# A nanobody against the methyltransferase RsmD, swap by swap

A phenylalanine sits on a loop, flanked by charged residues and just ahead of a helix. It is the landmark of our site on RsmD, the 16S rRNA (guanine(966)-N(2))-methyltransferase of an uncultured Campylobacter species. Every structure and effect here is computed, and none has been confirmed by experiment.

The target: MKLFASINNGKFKGKKLLLPNLNTTRSTKSIVRDCVFNTLQNEIKNCVFIECFGGSALMAISALSNYAKQAYAIELDKKAYEIANKNALSINDGNIKILHGDCFLILPTLLESKEENLILYLDPPFDLRKGFDDIYEKIYNFLASINTNNIKGFVLEHYSKHKSPNKINTFNKVKFKNFGKTSLSFYFS

The starting nanobody: QVQLVESGGGLVQAGGSLRLSCAASGYTSGIFLMGWYRQAPGKERELVAGIYIVRGRTYYADSVKGRFTISRDNAKNTVYLQMNSLKPEDTAVYYCAAELYSGRSFDYWGQGTQVTVSS

In silico complex, binder last:
Amino acid sequence: MKLFASINNGKFKGKKLLLPNLNTTRSTKSIVRDCVFNTLQNEIKNCVFIECFGGSALMAISALSNYAKQAYAIELDKKAYEIANKNALSINDGNIKILHGDCFLILPTLLESKEENLILYLDPPFDLRKGFDDIYEKIYNFLASINTNNIKGFVLEHYSKHKSPNKINTFNKVKFKNFGKTSLSFYFS
Amino acid sequence: QVQLVESGGGLVQAGGSLRLSCAASGYTSGIFLMGWYRQAPGKERELVAGIYIVRGRTYYADSVKGRFTISRDNAKNTVYLQMNSLKPEDTAVYYCAAELYSGRSFDYWGQGTQVTVSS
Repeated sequence: MKLFASINNGKFKGKKLLLPNLNTTRSTKSIVRDCVFNTLQNEIKNCVFIECFGGSALMAISALSNYAKQAYAIELDKKAYEIANKNALSINDGNIKILHGDCFLILPTLLESKEENLILYLDPPFDLRKGFDDIYEKIYNFLASINTNNIKGFVLEHYSKHKSPNKINTFNKVKFKNFGKTSLSFYFS
Repeated sequence: QVQLVESGGGLVQAGGSLRLSCAASGYTSGIFLMGWYRQAPGKERELVAGIYIVRGRTYYADSVKGRFTISRDNAKNTVYLQMNSLKPEDTAVYYCAAELYSGRSFDYWGQGTQVTVSS
């Protein structure tokens, strides 16, 4: 059975995107996507949007639909990468790139390039490990270790019971929204 | 491309203290997590303590909380395990381990150092 999600707004409104059917993959709900882009508003326009843990590239394509200048999606799983790449091709827009690989390796190369006005979207897979070796702390350590001069902000989509920090590197949490099991935390400097 | 060198093991009487050191070299900028595991004879290797290199958050197994302290010296790329109030059940080979951002659970291991706690 194939699963789809539709783009809610912008120049690709109504376009259906194929979703990966993976045990650990979840798609971002329509209400969550709307919250992201309503919150980002003018910040999304002419930004470079990077979807880490890309899945179907749904958020990256949605950002482009809302007039981001350029969008990237980074996906480690080959099957999900292939689906994301098909979705990107289906919108027939040259301003999206799907990158196959580890976000923690690829993102530094994007940050060190000539790209500016970056907004990061982070929706890591559900982490079943407890305590020490969890994906959220890995992300926080990574974000604390990088140069942030070209980054406007980032959005973390996370399990609602996970408490996201108030400050990471140069960024403060400026907005939090709970949608039940899923929450969003928005960080700007 | 990361090498881990442990030191500080030995024989100690119950109630005593030891300090283990683990110096990292090579590609240390890619390390985000370092820790200590231990393995007693016939038992599985278990995580004892860990530390996130940049943010400094620490973790301790319940069996060592309050007795062991992990710390770091980032200038020397070295982590320490201060082990106080040692018990015979702490007797094990202690391994230093490091995890890279691009890796899975703990990619690099030291050779191990023996800690023996006599009663």

We number each chain sequentially, without an antibody scheme. Swaps are always in the nanobody, and their contact partners are always in the target. Each mutant is made from, and compared with, the best design so far, which we call the template.

## 1. M34→I + Y101→N

M34 in CDR1 grazes the landmark, the target's F132. Y101 in CDR3 lies against F104, N141 and F142 and hydrogen-bonds to K138 and N141.

The result is a large predicted loss, with no reliable placement on the target. Asparagine is probably too small to replace the ring, though both swaps may contribute.

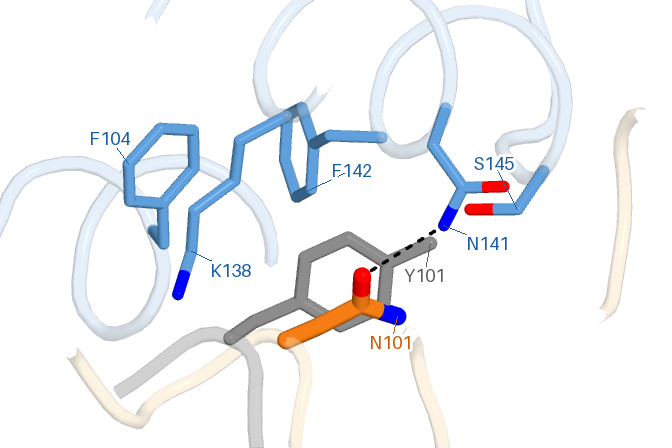
Y101→N beside the target's F104, K138, N141 and F142, with the old side chain gray, the new one orange and target residues blue. Only one of the repeated predictions is pictured each time, with dashes for its possible hydrogen bonds; the text follows the consensus of the predictions, so the two can differ.

## 2. G50→L + Y59→L

Both positions are in CDR2, where G50 brushes F132 and Y59 rests against it.

Computed binding goes down sharply, and the model cannot settle on a complex. Leucine may crowd the space glycine leaves open, or pack less well than tyrosine.

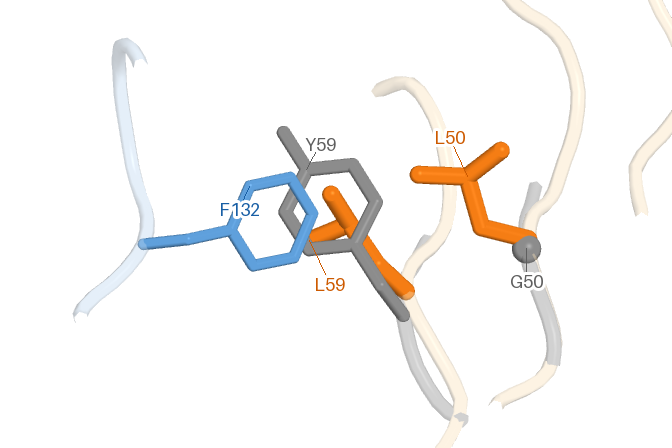
G50→L + Y59→L near the target's F132.

## 3. L33→S + I53→G

L33 in CDR1 also packs against F132, while I53 in CDR2 only skims N141.

By the model, this mutant is far less likely to bind, and its position is uncertain. Serine presumably withdraws hydrophobic cover from the ring, and glycine may loosen CDR2.

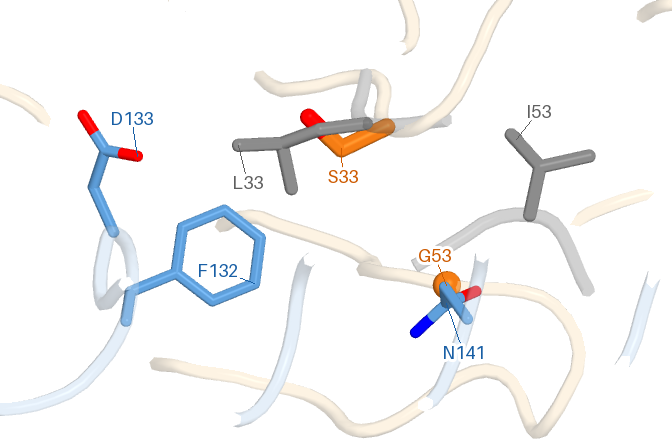
L33→S + I53→G laid onto the template's pose, near the target's F132 and N141.

## 4. S102→G

The nanobody's S102, in CDR3, sits against the target's L105.

Predicted affinity is higher, and this becomes the template. Glycine makes only glancing contact with the target's D102 and L105. With no new bond to explain the gain, we might infer that the loop fits more easily without a side chain here.

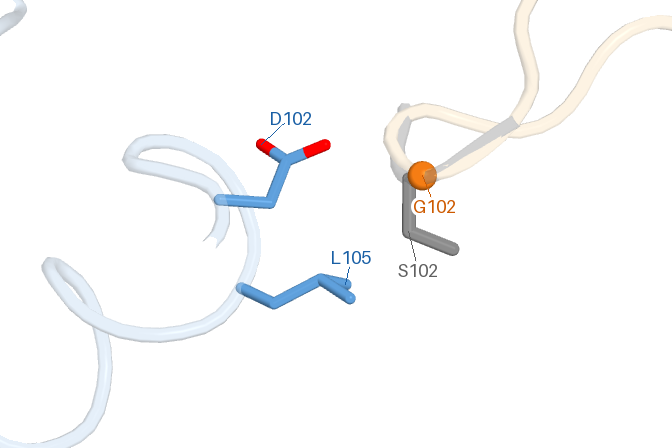
S102→G beside the target's D102 and L105.

## 5. Y52→W + R55→L

In CDR2, Y52 hydrogen-bonds to the F132 backbone and packs against F132, E137 and N141. R55 forms a salt bridge with E137 and lies along Y140, N141 and A144.

Computed binding goes down. Tryptophan adds contact with K138 but loses the hydrogen bond. Leucine keeps the helix contacts except those with E137. Elsewhere, the nanobody's E99 pairs with K138 as Y101 lets go of it. The lost polar bonds plausibly outweigh the additions.

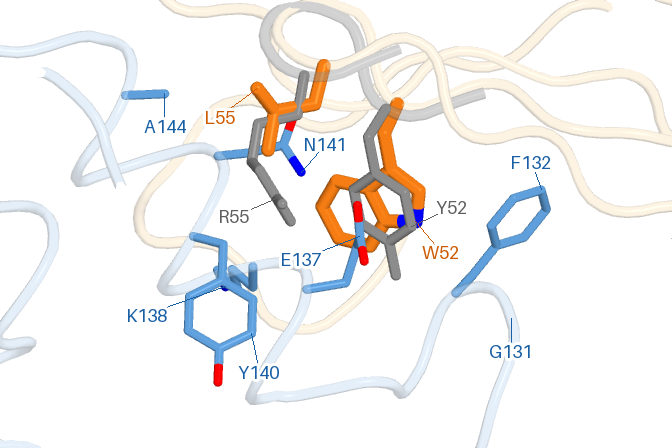
Y52→W + R55→L among the target's F132, E137, K138 and N141.

## 6. F32→H + R104→F

F32 in CDR1 leans on K138. The nanobody's R104, in CDR3, has no steady partner in this template.

We get a predicted loss. Histidine still touches K138, and the new phenylalanine hydrogen-bonds through its backbone to R129, so the contacts offer no clear explanation.

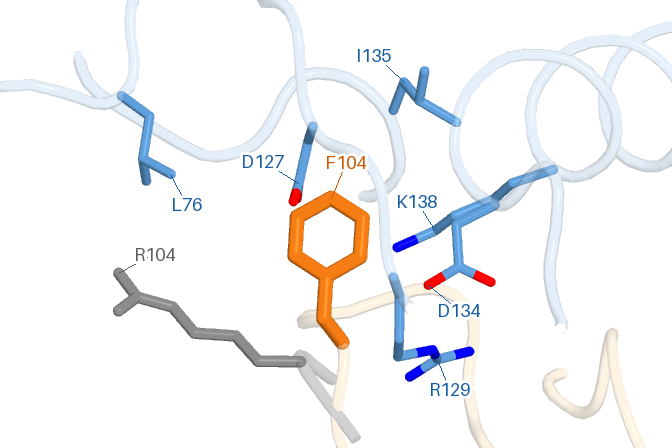
R104→F near the target's D127, R129 and D134.

## 7. L33→M + G50→D

We return to F132, which L33 packs against and G50 lightly touches.

Predicted affinity is much lower, and no convincing arrangement emerges. Both replacements tried at 50 add bulk, which suggests limited room, although each comes with a second swap. Aspartate also brings charge beside a hydrophobic ring.

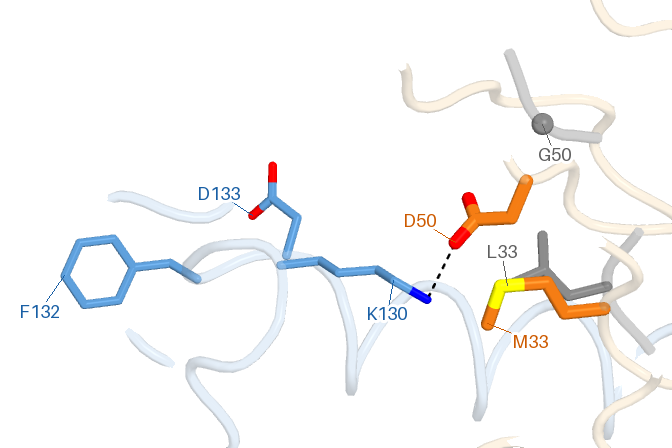
L33→M + G50→D near the target's F132 and D133.

## 8. F32→T + G102→Y

F32 rests on K138, and the nanobody's G102 just reaches the target's D102 and L105.

The model finds binding far less likely and cannot place the nanobody reliably. Tyrosine may overfill a spot where even serine does worse than glycine, and threonine offers lysine no ring to lie against.

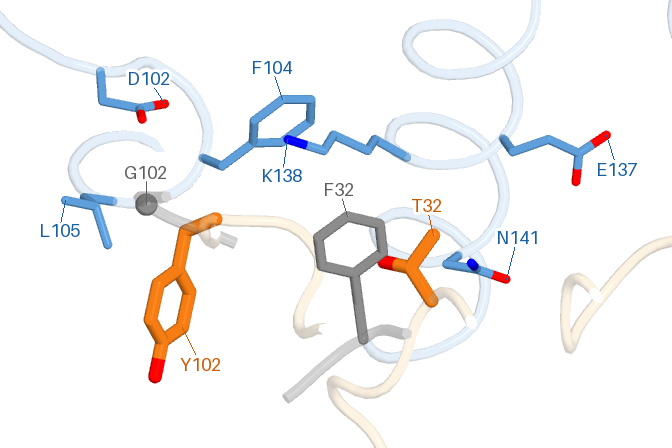
F32→T + G102→Y near the target's D102, L105 and K138.

## 9. R55→H + R57→I

Both CDR2 arginines form salt bridges with E137, and R55 also lines the helix out to A144.

Computed binding falls steeply, leaving no trustworthy complex. Neither replacement is reliably positive, so the acidic patch probably loses its counter-charge.

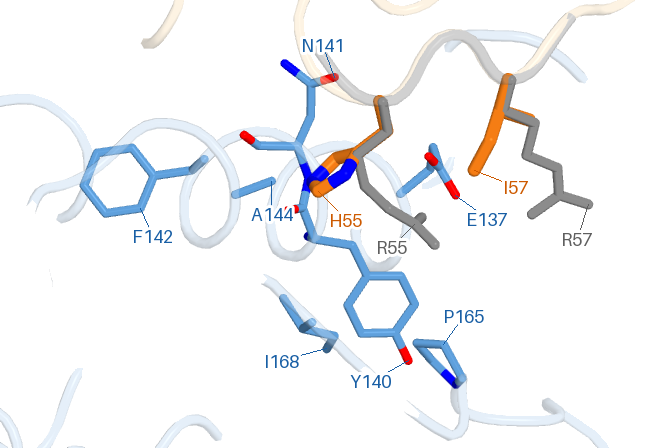
R55→H + R57→I laid onto the template's pose, near the target's E137, Y140 and N141.

## 10. F32→Y + M34→T

F32 contacts K138, while M34 now has no steady contact.

This pair brings a predicted gain and is carried forward. Tyrosine stays on K138, and threonine finds no regular partner. Some contacts actually disappear, including Y52's packing on F132 and Y101's hydrogen bond to K138. The contacts do not explain the gain, and we cannot credit either swap alone.

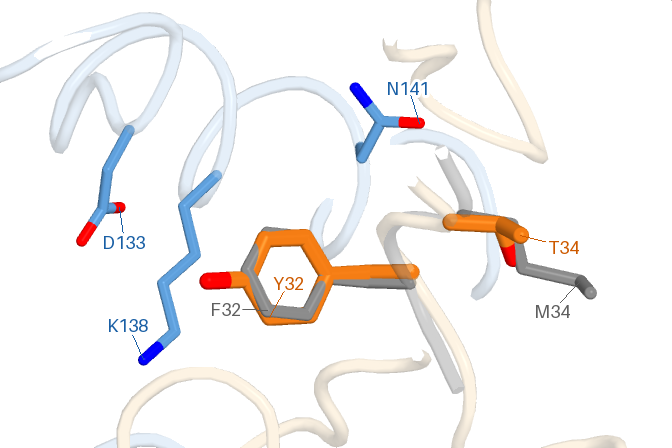
F32→Y + M34→T near the target's D133, K138 and N141.

## 11. F106→P + D107→E

In CDR3, F106 packs against F132, and D107 makes no lasting contact.

Computed binding goes up, giving us a new template. Neither new residue holds on to the target, but Y52 regains its packing on F132 and Y101 its bond to K138. The benefit may be indirect, perhaps through the shape of CDR3.

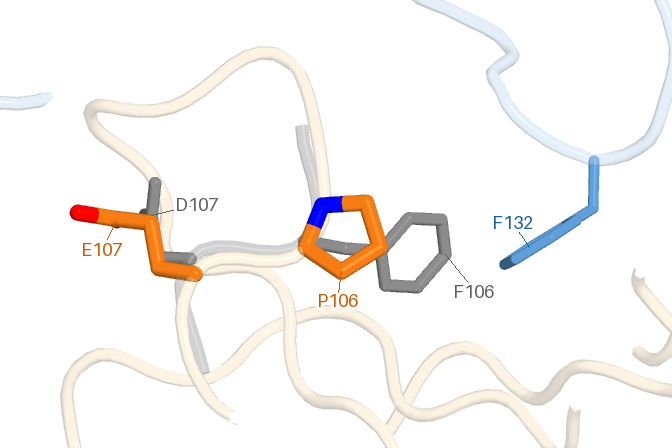
F106→P + D107→E near the target's F132.

## 12. Y32→D + Y52→Q

Y32 lies on K138. Y52 now hydrogen-bonds to the backbones of F132 and D134, while packing against F132, E137 and N141.

The predicted loss is large, and the docking becomes uncertain. Aspartate could in principle pair with lysine, but that apparently cannot make up for removing both rings.

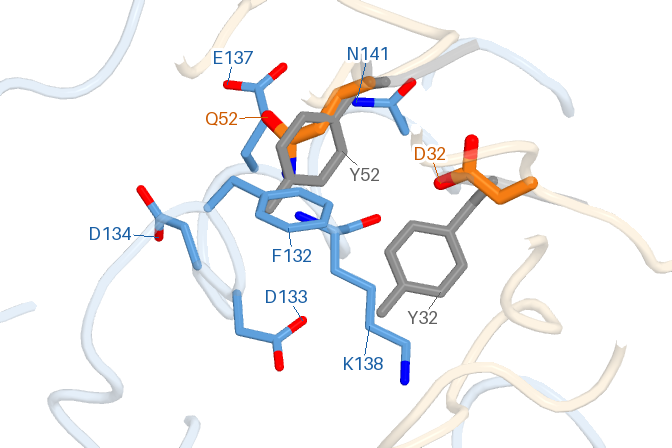
Y32→D + Y52→Q laid onto the template's pose, near the target's F132, D134 and K138.

## 13. Y52→F + Y59→M

Both tyrosines touch F132, and Y52 also bonds to the loop's backbone.

Predicted affinity is lower. Methionine maintains contact with F132. Phenylalanine keeps E137 and N141 but loses the hydrogen bonds and the F132 packing. That points to Y52's hydroxyl, without isolating it.

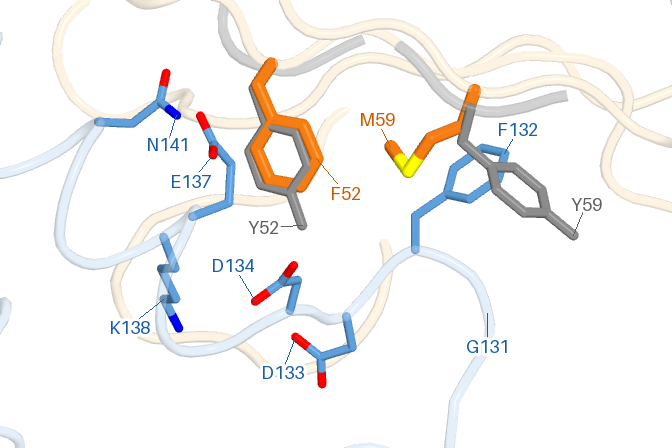
Y52→F + Y59→M near the target's F132, D134, E137 and N141.

## 14. Y52→N + Y101→F

Y52 links the target's loop and helix. Y101 nestles among F104, K138, N141 and F142, with hydrogen bonds that include the backbones of N141 and F142.

This mutant is much less likely to bind, by the model, and lacks a dependable pose. Asparagine probably cannot span Y52's contacts, and phenylalanine has no hydroxyl to offer the helix.

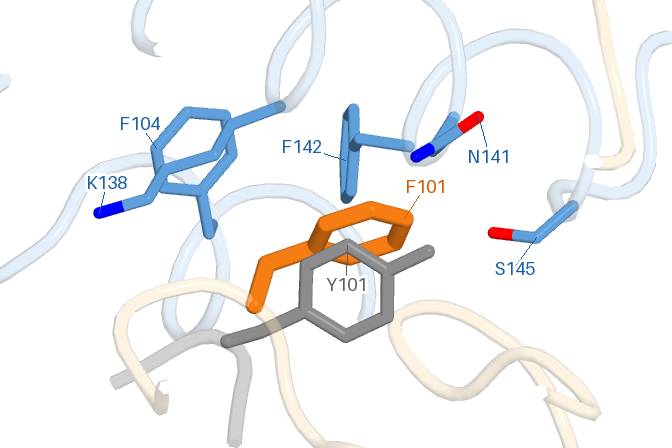
Y101→F, one of this mutant's swaps, beside the target's F104, K138, N141 and F142.

## 15. R55→Q + R57→Y

R55 pairs with E137, and in this template R57 pairs with D134.

Computed binding drops heavily, with no credible complex. Both replacements can hydrogen-bond, but both are neutral. As in mutant 9, the acidic patch seems to need positive charge.

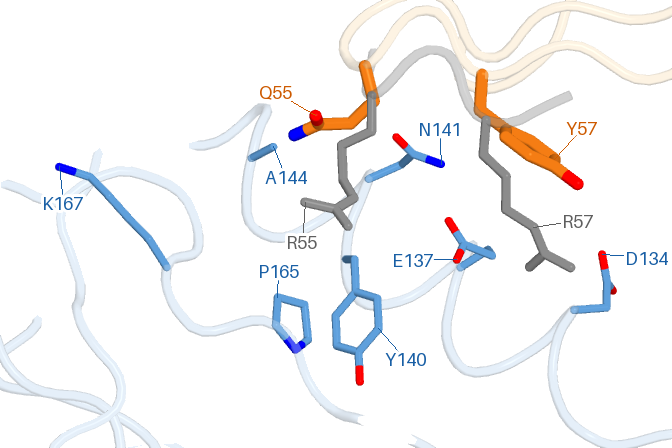
R55→Q + R57→Y near the target's D134, E137 and N141.

## 16. Y101→F

This swap alone removes the hydroxyl through which Y101 reaches the backbones of N141 and F142.

The outcome is a predicted loss. The ring still sits against the target's F104, N141 and F142, but the hydroxyl's bonds vanish, as does a salt bridge between the nanobody's R104 and D127. So the hydroxyl appears to matter, and mutant 14's deeper fall implicates Y52→N as well.

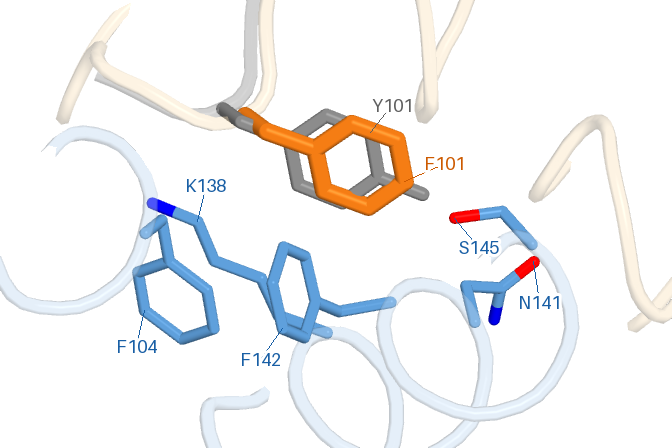
Y101→F alone, beside the target's F104, K138, N141 and F142.

## 17. Y52→V + V54→M

Y52 bonds to the F132 loop. V54, also in CDR2, packs against N141 and A144 and hydrogen-bonds to N141 through its backbone.

Predicted affinity is far lower, and the model finds no clear fit. Valine lacks tyrosine's reach and hydroxyl, and methionine may be too long to sit against the helix.

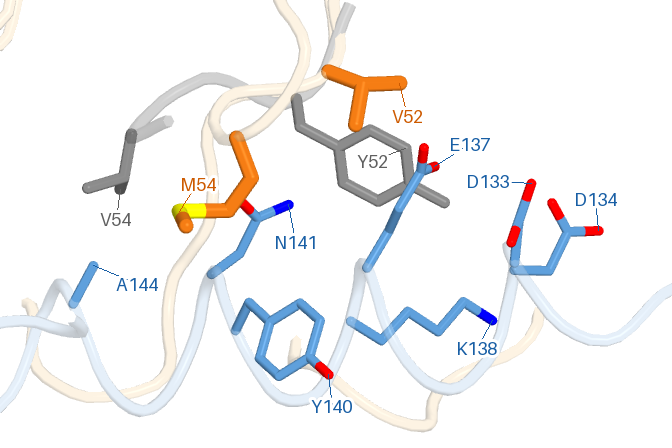
Y52→V + V54→M near the target's D134, E137, N141 and A144.

## 18. R104→L

The nanobody's R104 forms a salt bridge with D127, despite lying near the positive R129.

We see a large predicted loss, with no secure placement. Leucine cannot pair with D127, which is the likely cause. Mutant 6 also loses ground without this arginine, but before the bridge is steady, so the residue may have a further role.

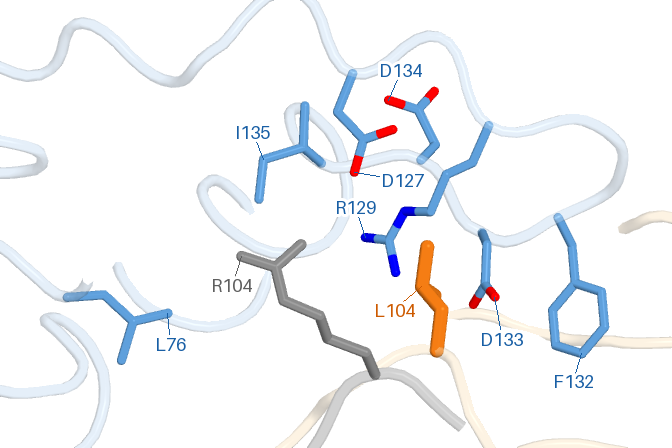
R104→L laid onto the template's pose, near the target's D127 and R129.

## What this target wants

The best design is mutant 11, carrying F32→Y + M34→T + S102→G + F106→P + D107→E. Its predicted affinity is far higher than that of the starting nanobody, and its interface is modelled with confidence.

Its sequence: QVQLVESGGGLVQAGGSLRLSCAASGYTSGIYLTGWYRQAPGKERELVAGIYIVRGRTYYADSVKGRFTISRDNAKNTVYLQMNSLKPEDTAVYYCAAELYGGRSPEYWGQGTQVTVSS

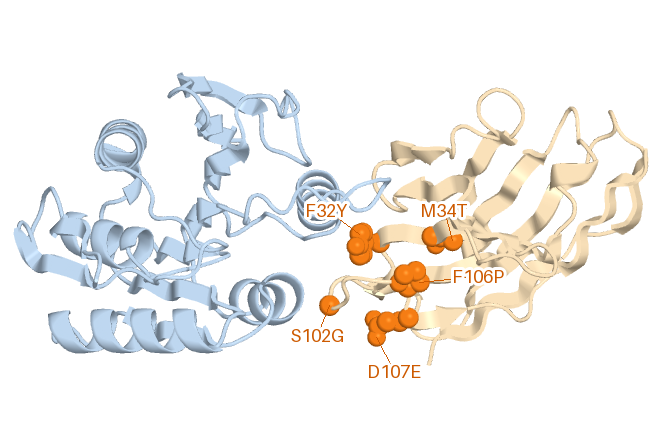
The final complex, with the target pale blue, the nanobody pale orange and the side chains that differ from the start as orange spheres.

The predictions favor hydrophobic cover for the target's F132, supplied by the nanobody's L33, Y59 and framework L47, with glycine left at 50. They favor tyrosines at 52 and 101, whose rings pack while their hydroxyls reach the target's backbone. They also favor a ring at 32 against K138, with compact V54 retained against N141 and A144.

For charge, the model prefers arginines at 55, 57 and 104, facing the target's E137, D134 and D127. It disfavors neutralizing these, replacing the two hydrogen-bonding tyrosines, or adding a side chain at 102. The evidence is most direct at 101, 102 and 104, where single swaps are tested; elsewhere it rests on paired swaps or on contacts alone.